User: One tryptophan on this target catches the eye, because several side chains of the starting binder gather around it. The target is a non-LTR retroelement reverse transcriptase from Solanoideae, possibly only one domain of it, and the binder is a 68-residue minibinder. Here are the two sequences.
Target: MWLQLQNRLNTTDRLKKWGLDIELKCVLCRLHLESRDHMYTRCPYSQQVWSKLLQWIQFVQAPYNNWSQYVLGIIDAAKGKTPTAQIFKLVYTEYVYAIWIERNHRIFEKDSRTWESLAREIAYICCVRASQKTMQAIHQFAF
Starting binder: SEAVQRILMRGYFKTNRLKRRAERQGRILRRNPTERNRRKYERLLREYLDFYGKQASILYAQIVADAQ

The predicted pose of the binder on its target:
């Protein structure tokens, strides 16, 4: 996937001969340069999806200032065998892949999904894939 | 890693194909709710969600590895 970003940057080199600073923008929000960091930590589209999912499972995420702190917080929240950790790990794992799928979908197809529609789909997948214990806990949450 | 990224990219196309198959069968089932159509829908949906979950786990593991 990141190879396609490199290919877009190579294409923009032909335009730089005019002194223009042409940057490859995120296809989800179209406001900032695409990067792994932006896509998951600062992108308004992704943050709307993630915020809705966190509200759904009633989870308060620790603040972070950079990619390393972000990922360490994810690992800490996801480790262990408590229902809270298992729900967080399930929801985050499905979220991160769904964002990557939507990003690729916007690159290769003409259609896109609203952040609300994507959030609902992620919640559905989580409910279908949840273990029996996780399913009982997840059912107490109103989406 | 470049190898994991290639796996995920091929997985994107397969994920879409499996989803479209399940959705098409879902429409067939809604129009004609036979037991045969229900069983086929359940099989296709299971295939889609199983593959989706495997791909999601691969990407999660890559994100965790990138922090190391």
């Amino acid at each position: 996937m990141w190879l396609q970003l490199q290919n877009r940057l190579n294409t923009t080199d032909r335009l730089k001969k005019w002194g223009l600073d042409i940057e490859l923008k995120c296809v989800l929000c179209r406001l900032h340069l695409e990067s792994r960091d932006h896509m998951y930590t600062r992108c308004p589209y992704s943050q709307q999806v993630w915020s809705k999912l966190l509200q759904w499972i009633q989870f308060v995420q620790a603040p972070y200032n950079n990619w390393s702190q972000y990922v360490l917080g994810i690992i800490d929240a996801a480790k262990g065998k408590t229902p809270t950790a298992q729900i967080f790990k399930l929801v985050y794992t499905e979220y991160v892949y769904a964002i990557w799928i939507e990003r690729n979908h916007r690159i290769f197809e003409k259609d896109s999904r609203t952040w609300e529609s994507l959030a609902r789909e992620i919640a559905y997948i989580c409910c279908v894939r949840a273990s029996q214990k996780t399913m009982q806990a997840i059912h107490q949450f109103a989406f | 890693s470049e190898a994991v990224q290639r796996i995920l990219m091929r997985g994107y196309f397969k994920t879409n194909r499996l989803k479209r198959r399940a959705e098409r069968q879902g429409r067939i089932l809604r129009r004609n709710p036979t037991e045969r159509n229900r069983r086929k829908y359940e099989r296709l949906l299971r295939e889609y969600l199983d593959f989706y979950g495997k791909q999601a786990s691969i990407l999660y593991a890559q994100i965790v590895a990138d922090a190391q």
What surrounds that tryptophan?

Reply: It is W100 of the target, and the binder's L8, Y12 and L59 all rest against it. The binder lays two helices on a mostly helical site. Helix 1 also reaches the target's I101, N104, H105 and F108, while helix 2 runs along V96, Y97, I125 and V71. Charges sit around this greasy centre: binder K19 pairs with target E121, R20 with E109, and D66 with R36. Every structure and every binding effect discussed here is a computer prediction; none has been measured.

User: The starting design is the first baseline, then. What does T15V together with N16T, both in helix 1, do to affinity for the target?

Reply: It is predicted to raise it, so this candidate becomes the baseline. T15 hydrogen-bonds to the target's Y97 and touches I101; V15 keeps only light contact with both. N16 grazes H105, and T16 has no steady partner. Elsewhere, binder Q5 gains contact with target M1. The contacts mostly thin out, so they don't explain the gain, and the two substitutions can't be separated.

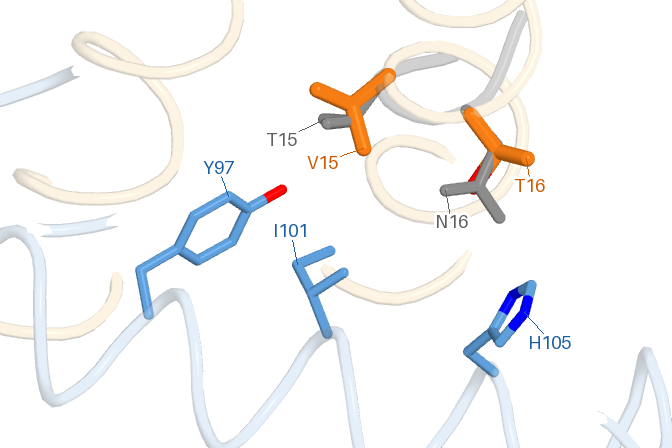
T15V and N16T near target residues Y97, I101 and H105, with the old side chains in gray, the new ones in orange and the target in blue. Here and below, any dashes link polar atoms that lie close in one sampled model; a bond that most other predictions lack is treated as absent in the text.

User: Which better describes the S1D, T16Q variant: a stronger binder than the baseline, or a weaker one?

Reply: Neither; it is expected to bind about equally well, and the baseline stays. S1, in the loop before helix 1, makes slight contact with the target's M1 and Q4, which D1 gives up. Q16 brushes I101 and H105, where T16 has no steady contact, and V15 settles more firmly against Y97. These are small changes at the edge of the interface, which probably explains the small effect.

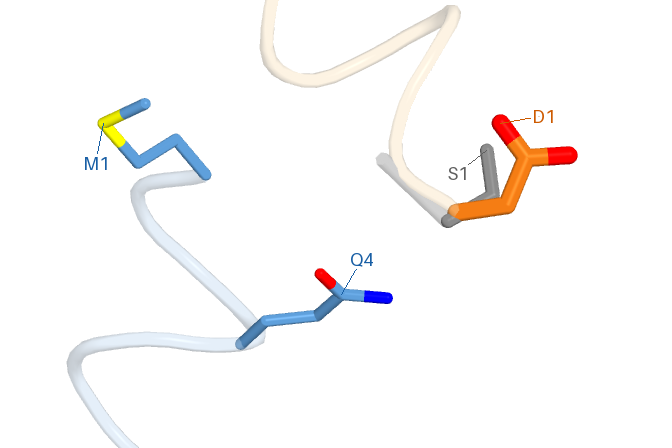
S1D at the start of the binder, with target residues M1 and Q4.

User: Would F13L in helix 1 plus L59I in helix 2 hurt how this binder sticks to the target?

Reply: Yes, it's predicted to hurt badly, so the baseline stays. F13 lies against the target's F108, and L13 loses that contact. I59 still touches V96, Y97 and W100, just as L59 does. The hydrogen bond from Y12's side chain to the backbone of H105 also goes, as does Q5's contact with M1. Isoleucine is as greasy as leucine but differently branched, so it may fit less well, though the contacts don't show that, and this pair alone can't assign the blame.

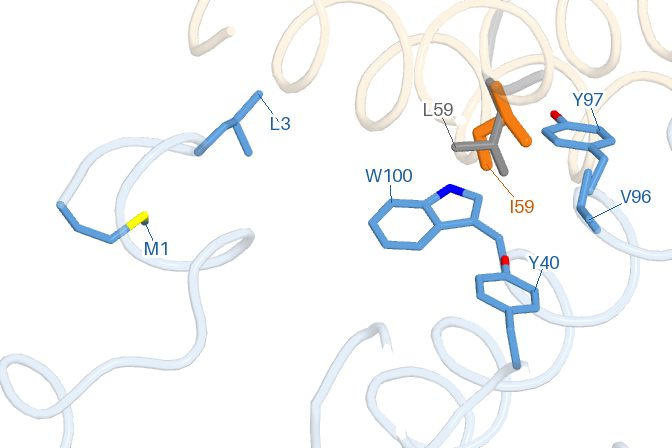
L59I beside target residues V96, Y97 and W100, with M1, L3 and Y40 also drawn.

User: What does E2W with Q55T do to predicted affinity?

Reply: It lowers it sharply, by prediction, and the baseline is unchanged. E2, near the start of helix 1, has no steady partner; W2 lands on the target's L9. In helix 2, T55 still touches Y97, as Q55 does. Y52 gains contact with A98, while Q5 loses M1 and Y60 loses K89. The contacts don't explain so large a drop.

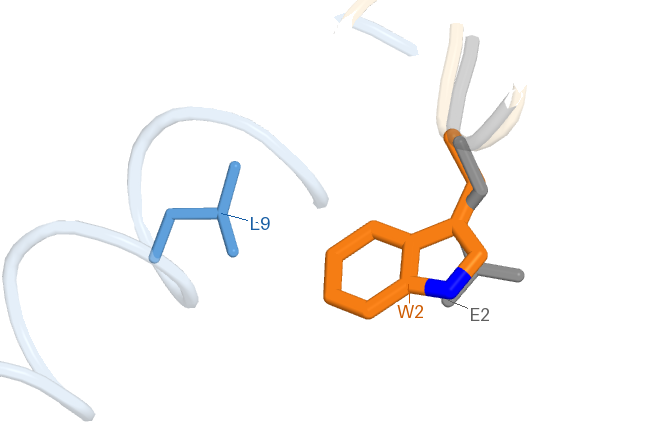
E2W with target residue L9.

User: Is the Y12F, Q55L variant better described as a stronger binder than the baseline, or a weaker one?

Reply: A much weaker one, according to the prediction, so it isn't carried forward. Y12 reaches I101, N104, H105 and F108 and hydrogen-bonds to the backbone of H105; Q55 lies against Y97. The candidate's placement on the target is too uncertain to read new contacts from. Phenylalanine has no hydroxyl and can't make that hydrogen bond, which may contribute, but Q55L changes at the same time.

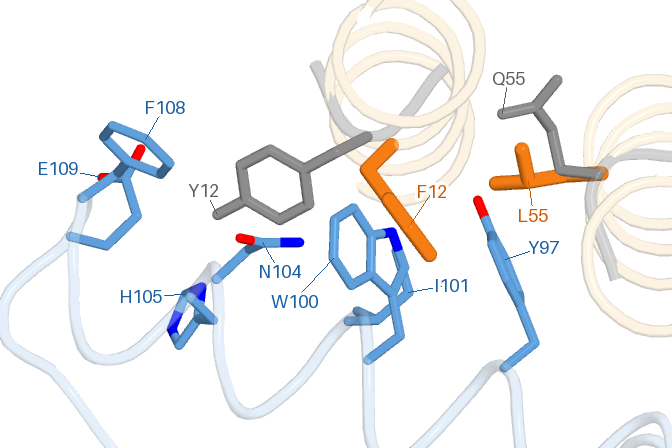
Y12F and Q55L laid onto the earlier design's pose, around target residues Y97, W100, I101, N104, H105, F108 and E109.

User: Would S1A and F13L together hurt binding?

Reply: Likely no real effect, by prediction; the baseline stays. A1 drops S1's slight contact with the target's M1 and Q4, and L13 again loses F108. Y12's hydrogen bond to the backbone of H105 disappears too. This helps with the earlier F13L, L59I pair: F13L is tolerated here, so suspicion there shifts towards L59I. It also suggests that losing the H105 hydrogen bond is not ruinous by itself.

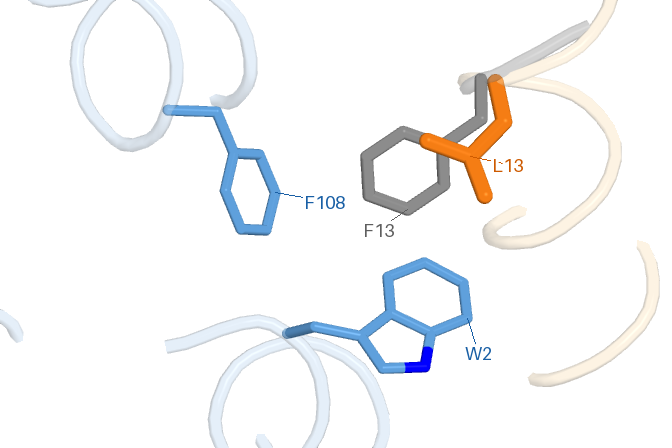
F13L with target residues F108 and W2.

User: Y12F returns, now with S57R in helix 2. What does that do to affinity?

Reply: It is predicted to reduce it greatly, and the baseline holds. S57 has only a slight contact with the target's T93, while Y12 sits in the middle of the helix 1 contacts. Again the model gives no trustworthy placement, so new contacts can't be described. Y12F is common to two steep predicted losses with different partners, which makes it a suspect, but neither candidate tests it alone.

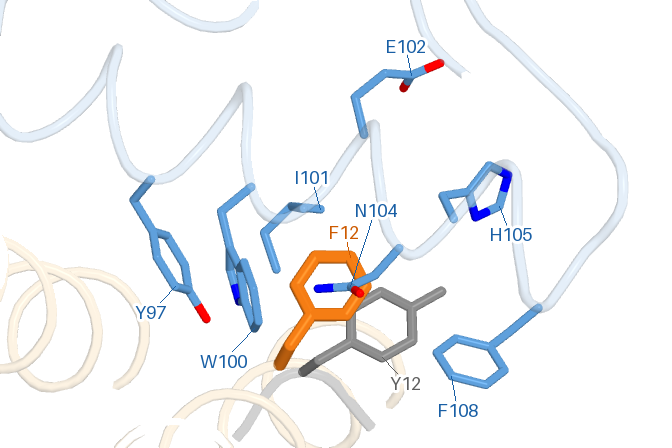
Y12F laid onto the earlier design's pose, near target residues Y97, W100, I101, E102, N104, H105 and F108.

User: Which describes the K19L, L59Q variant: stronger than the baseline, or weaker?

Reply: Far weaker, the models predict, so the baseline remains. K19 in helix 1 forms a salt bridge with the target's E121, although it also sits near the like-charged R113. L59 lies against V96, Y97 and W100. The new pose is unreliable, but leucine can't pair with E121, and glutamine puts a polar group into a greasy pocket. Either could plausibly cost binding.

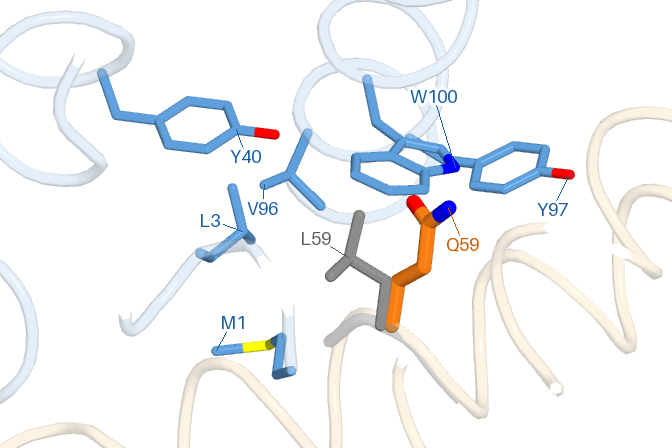
L59Q laid onto the earlier design's pose, beside target residues M1, L3, Y40, V96, Y97 and W100.

User: Would L8W with A56R hurt how the binder holds the target?

Reply: Yes, it's predicted to hurt, and the baseline stays. W8 still rests on W100, as L8 does. R56 gains a salt bridge with the target's E94 and keeps T93 and Y97, but it comes close to R129, another positive charge. Y52 also gains a hydrogen bond to E94 and contact with R129. Against that, L49 loses I125 and V128, and Q5 loses M1. The bulk of the new side chains may disturb the fit more than the added charge pair helps.

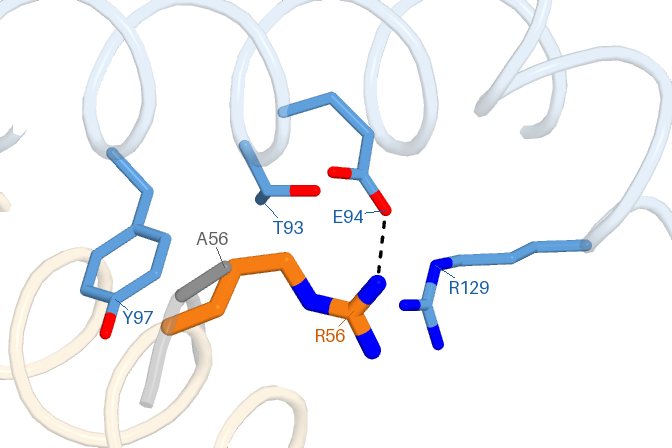
A56R among target residues T93, E94, Y97 and R129.

User: What about L8E and V64T: what happens to affinity?

Reply: The prediction is a large loss, so nothing is carried forward. L8 covers the target's W100, and V64, in helix 2, covers I75. No reliable pose comes out for the candidate. Both substitutions make a greasy contact more polar, and L8E adds a negative charge, which likely suits these surfaces poorly.

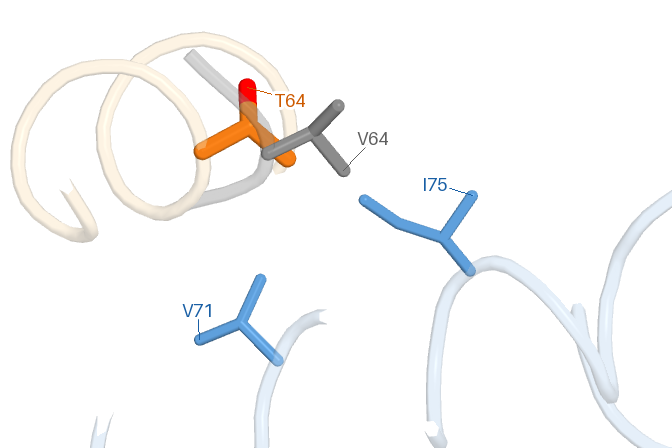
V64T laid onto the earlier design's pose, with target residues V71 and I75.

User: Is the R20Q, Y52R variant a stronger binder than the baseline, or a weaker one?

Reply: A stronger one, by prediction, and it becomes the new baseline. R20 gives up its salt bridge with the target's E109, and Q20 finds no steady partner. R52 forms a salt bridge with E94 while keeping Y52's contacts with Y97 and I125. V15 also gains Y97, though Q5 loses M1, A56 loses T93, and L49's backbone loses a hydrogen bond to R129. A positive charge facing E94 is a sensible reason for the gain, but R20Q's share is unknown.

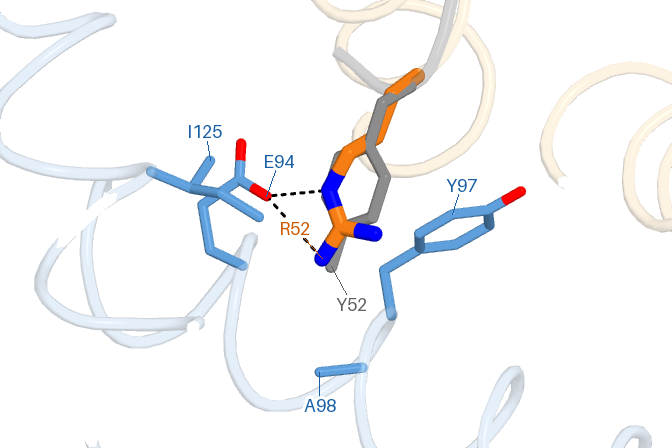
Y52R with target residues E94, Y97, A98 and I125.

User: From this new baseline, would L45F and Q55M hurt?

Reply: Probably no real effect, the prediction says, so the baseline stays. L45 in helix 2 only grazes the target's Y124, and F45 makes fuller contact. M55 keeps Q55's place against Y97, and L49's backbone regains its hydrogen bond to R129. Methionine is about as long as glutamine, which may be why the swap is tolerated.

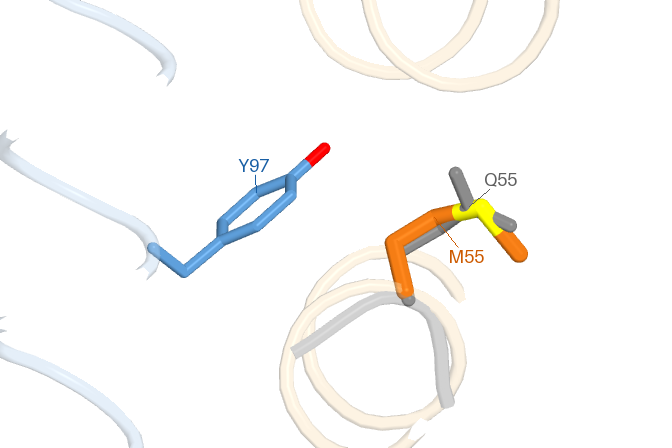
Q55M against target residue Y97.

User: What do E47A and V64I, both in helix 2, do to affinity?

Reply: They are expected to leave it about the same, with no change of baseline. Position 47 has no steady target contact before or after. I64 still rests on the target's I75, and nearby I63 gains Y40. Valine and isoleucine are both greasy and similar in shape, so a small effect is unsurprising.

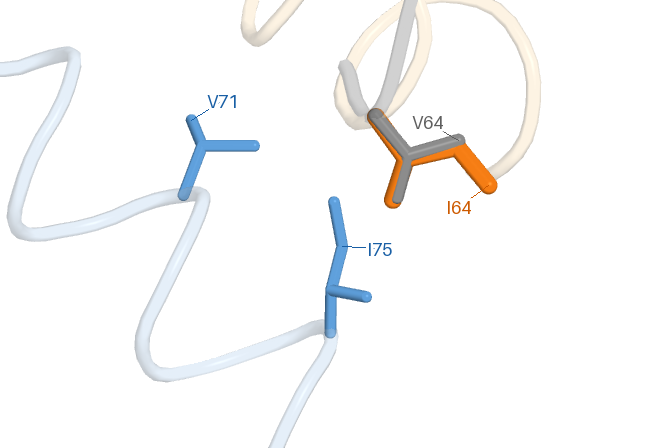
V64I near target residues V71 and I75.

User: Is the G11Y, V15F variant stronger or weaker than the baseline?

Reply: Weaker, by prediction, so it goes no further. G11 in helix 1 lightly touches the target's Y97, and Y11 loses even that. F15 keeps Y97 and adds I101. L49's backbone regains R129, but Y12 loses its hydrogen bond to the backbone of H105. Two much larger side chains may crowd this helix, even though one of them adds contact.

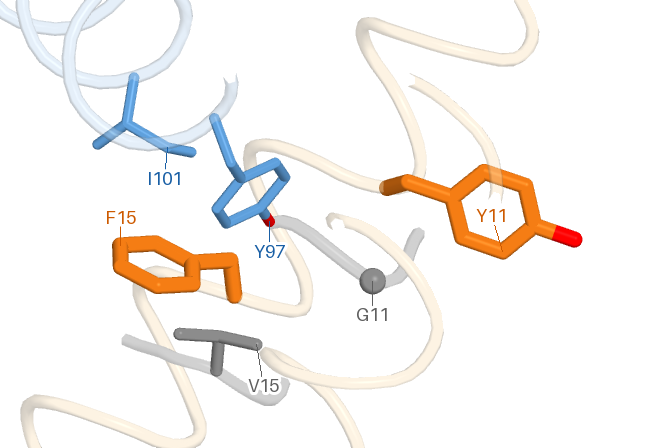
G11Y and V15F beside target residues Y97 and I101.

User: Would L8Y plus D66W hurt?

Reply: Yes, it's predicted to hurt, and the baseline is kept. Y8 still sits on the target's W100. D66, near the end of helix 2, has a salt bridge with R36; W66 touches R36 and W67 but carries no charge to pair with. I63 trades W67 for V71, and L49's backbone regains R129. The lost charge pair is a reasonable suspect, though L8Y could contribute.

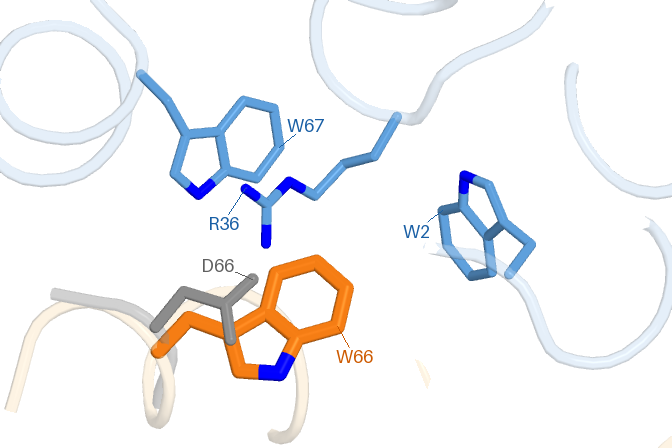
D66W with target residues R36, W67 and W2.

User: Now Y12W with L45K. What does that do to affinity?

Reply: By prediction, it leaves it about the same, so the baseline stays. W12 keeps W100, I101, N104 and F108 but drops the hydrogen bond to the backbone of H105. K45 gains a hydrogen bond to the target's Y124. A56 and I63 pick up T93 and Y40, while V15 loses Y97. Tryptophan's large aromatic surface may make up for the missing bond, or K45 may help.

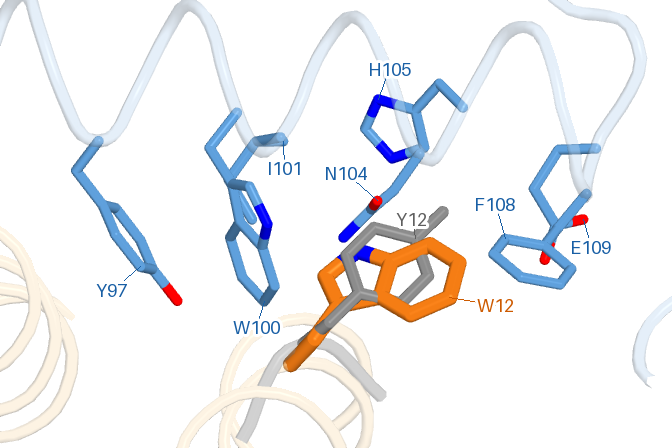
Y12W among target residues Y97, W100, I101, N104, H105, F108 and E109.

User: And R52L with A56S: stronger than the baseline, or weaker?

Reply: Much weaker, the prediction says, and it is not adopted. R52 pairs with the target's E94 and lies along Y97 and I125; A56 sits on Y97. The pose is too uncertain to show what replaces them, but leucine cannot form a salt bridge. That fits the idea that charge matters at position 52, with A56S as a possible contributor.

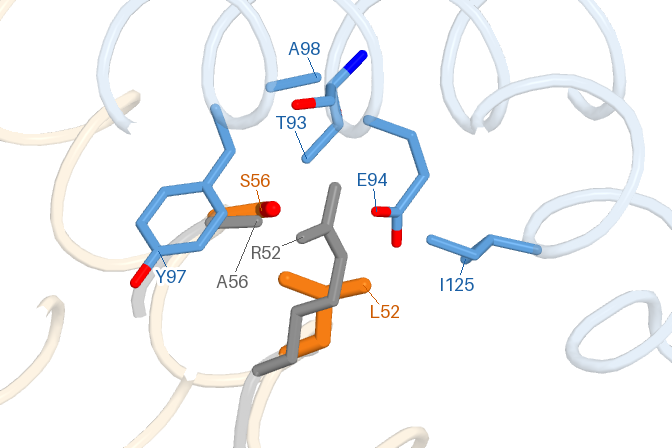
R52L and A56S laid onto the earlier design's pose, near target residues T93, E94, Y97, A98 and I125.

User: So which design comes out on top, and how does it differ from the start?

Reply: The baseline carrying T15V, N16T, R20Q and Y52R. It is predicted to bind far better than the starting design, with a confidently modelled interface.
Best design: SEAVQRILMRGYFKVTRLKQRAERQGRILRRNPTERNRRKYERLLREYLDFRGKQASILYAQIVADAQ

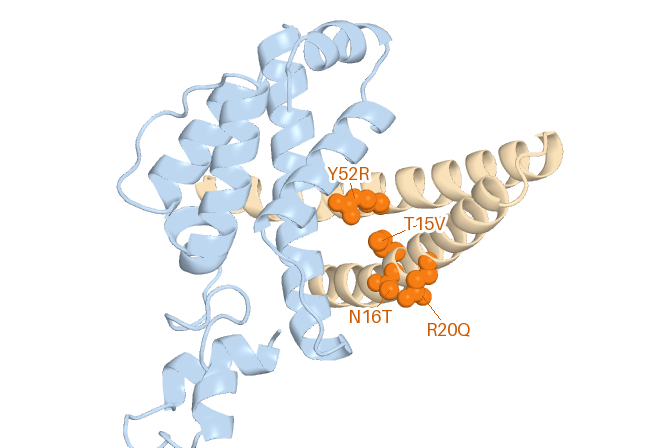
The whole final complex, with the target in pale blue, the binder in pale orange and the side chains that differ from the start as orange spheres.

User: What does this target want from a binder?

Reply: The predictions favor a greasy core with well-placed charges around it. Leucine is the safest choice at 8 and 59, against W100 and its neighbours: every replacement tried there comes in a weaker pair, with L59I more suspect because F13L is tolerated elsewhere. Position 12 wants a large aromatic. Tyrosine or tryptophan serves, while phenylalanine appears only in two steep losses.

At 64, valine or isoleucine suits I75, and threonine is doubtful. Valine works at 15, where phenylalanine comes with a loss. Position 55 accepts glutamine or methionine, while threonine and leucine appear only in much weaker pairs. Alanine is the safe choice at 56.

For charge, the predictions favor arginine at 52 facing E94, lysine at 19 facing E121 and aspartate at 66 facing R36. The salt bridge from R20 to E109 looks dispensable, since the candidate that loses it improves overall. Positions 1, 13, 45 and 47 tolerate the changes seen in neutral pairs.

What to avoid is polar or charged groups against W100, lost charge pairs, and extra bulk in helix 1 where the fit is already close. Most of these lessons come from paired substitutions, so single changes would be needed to confirm them. Extra contacts alone are also a poor guide: several candidates gain some and are still predicted to bind worse.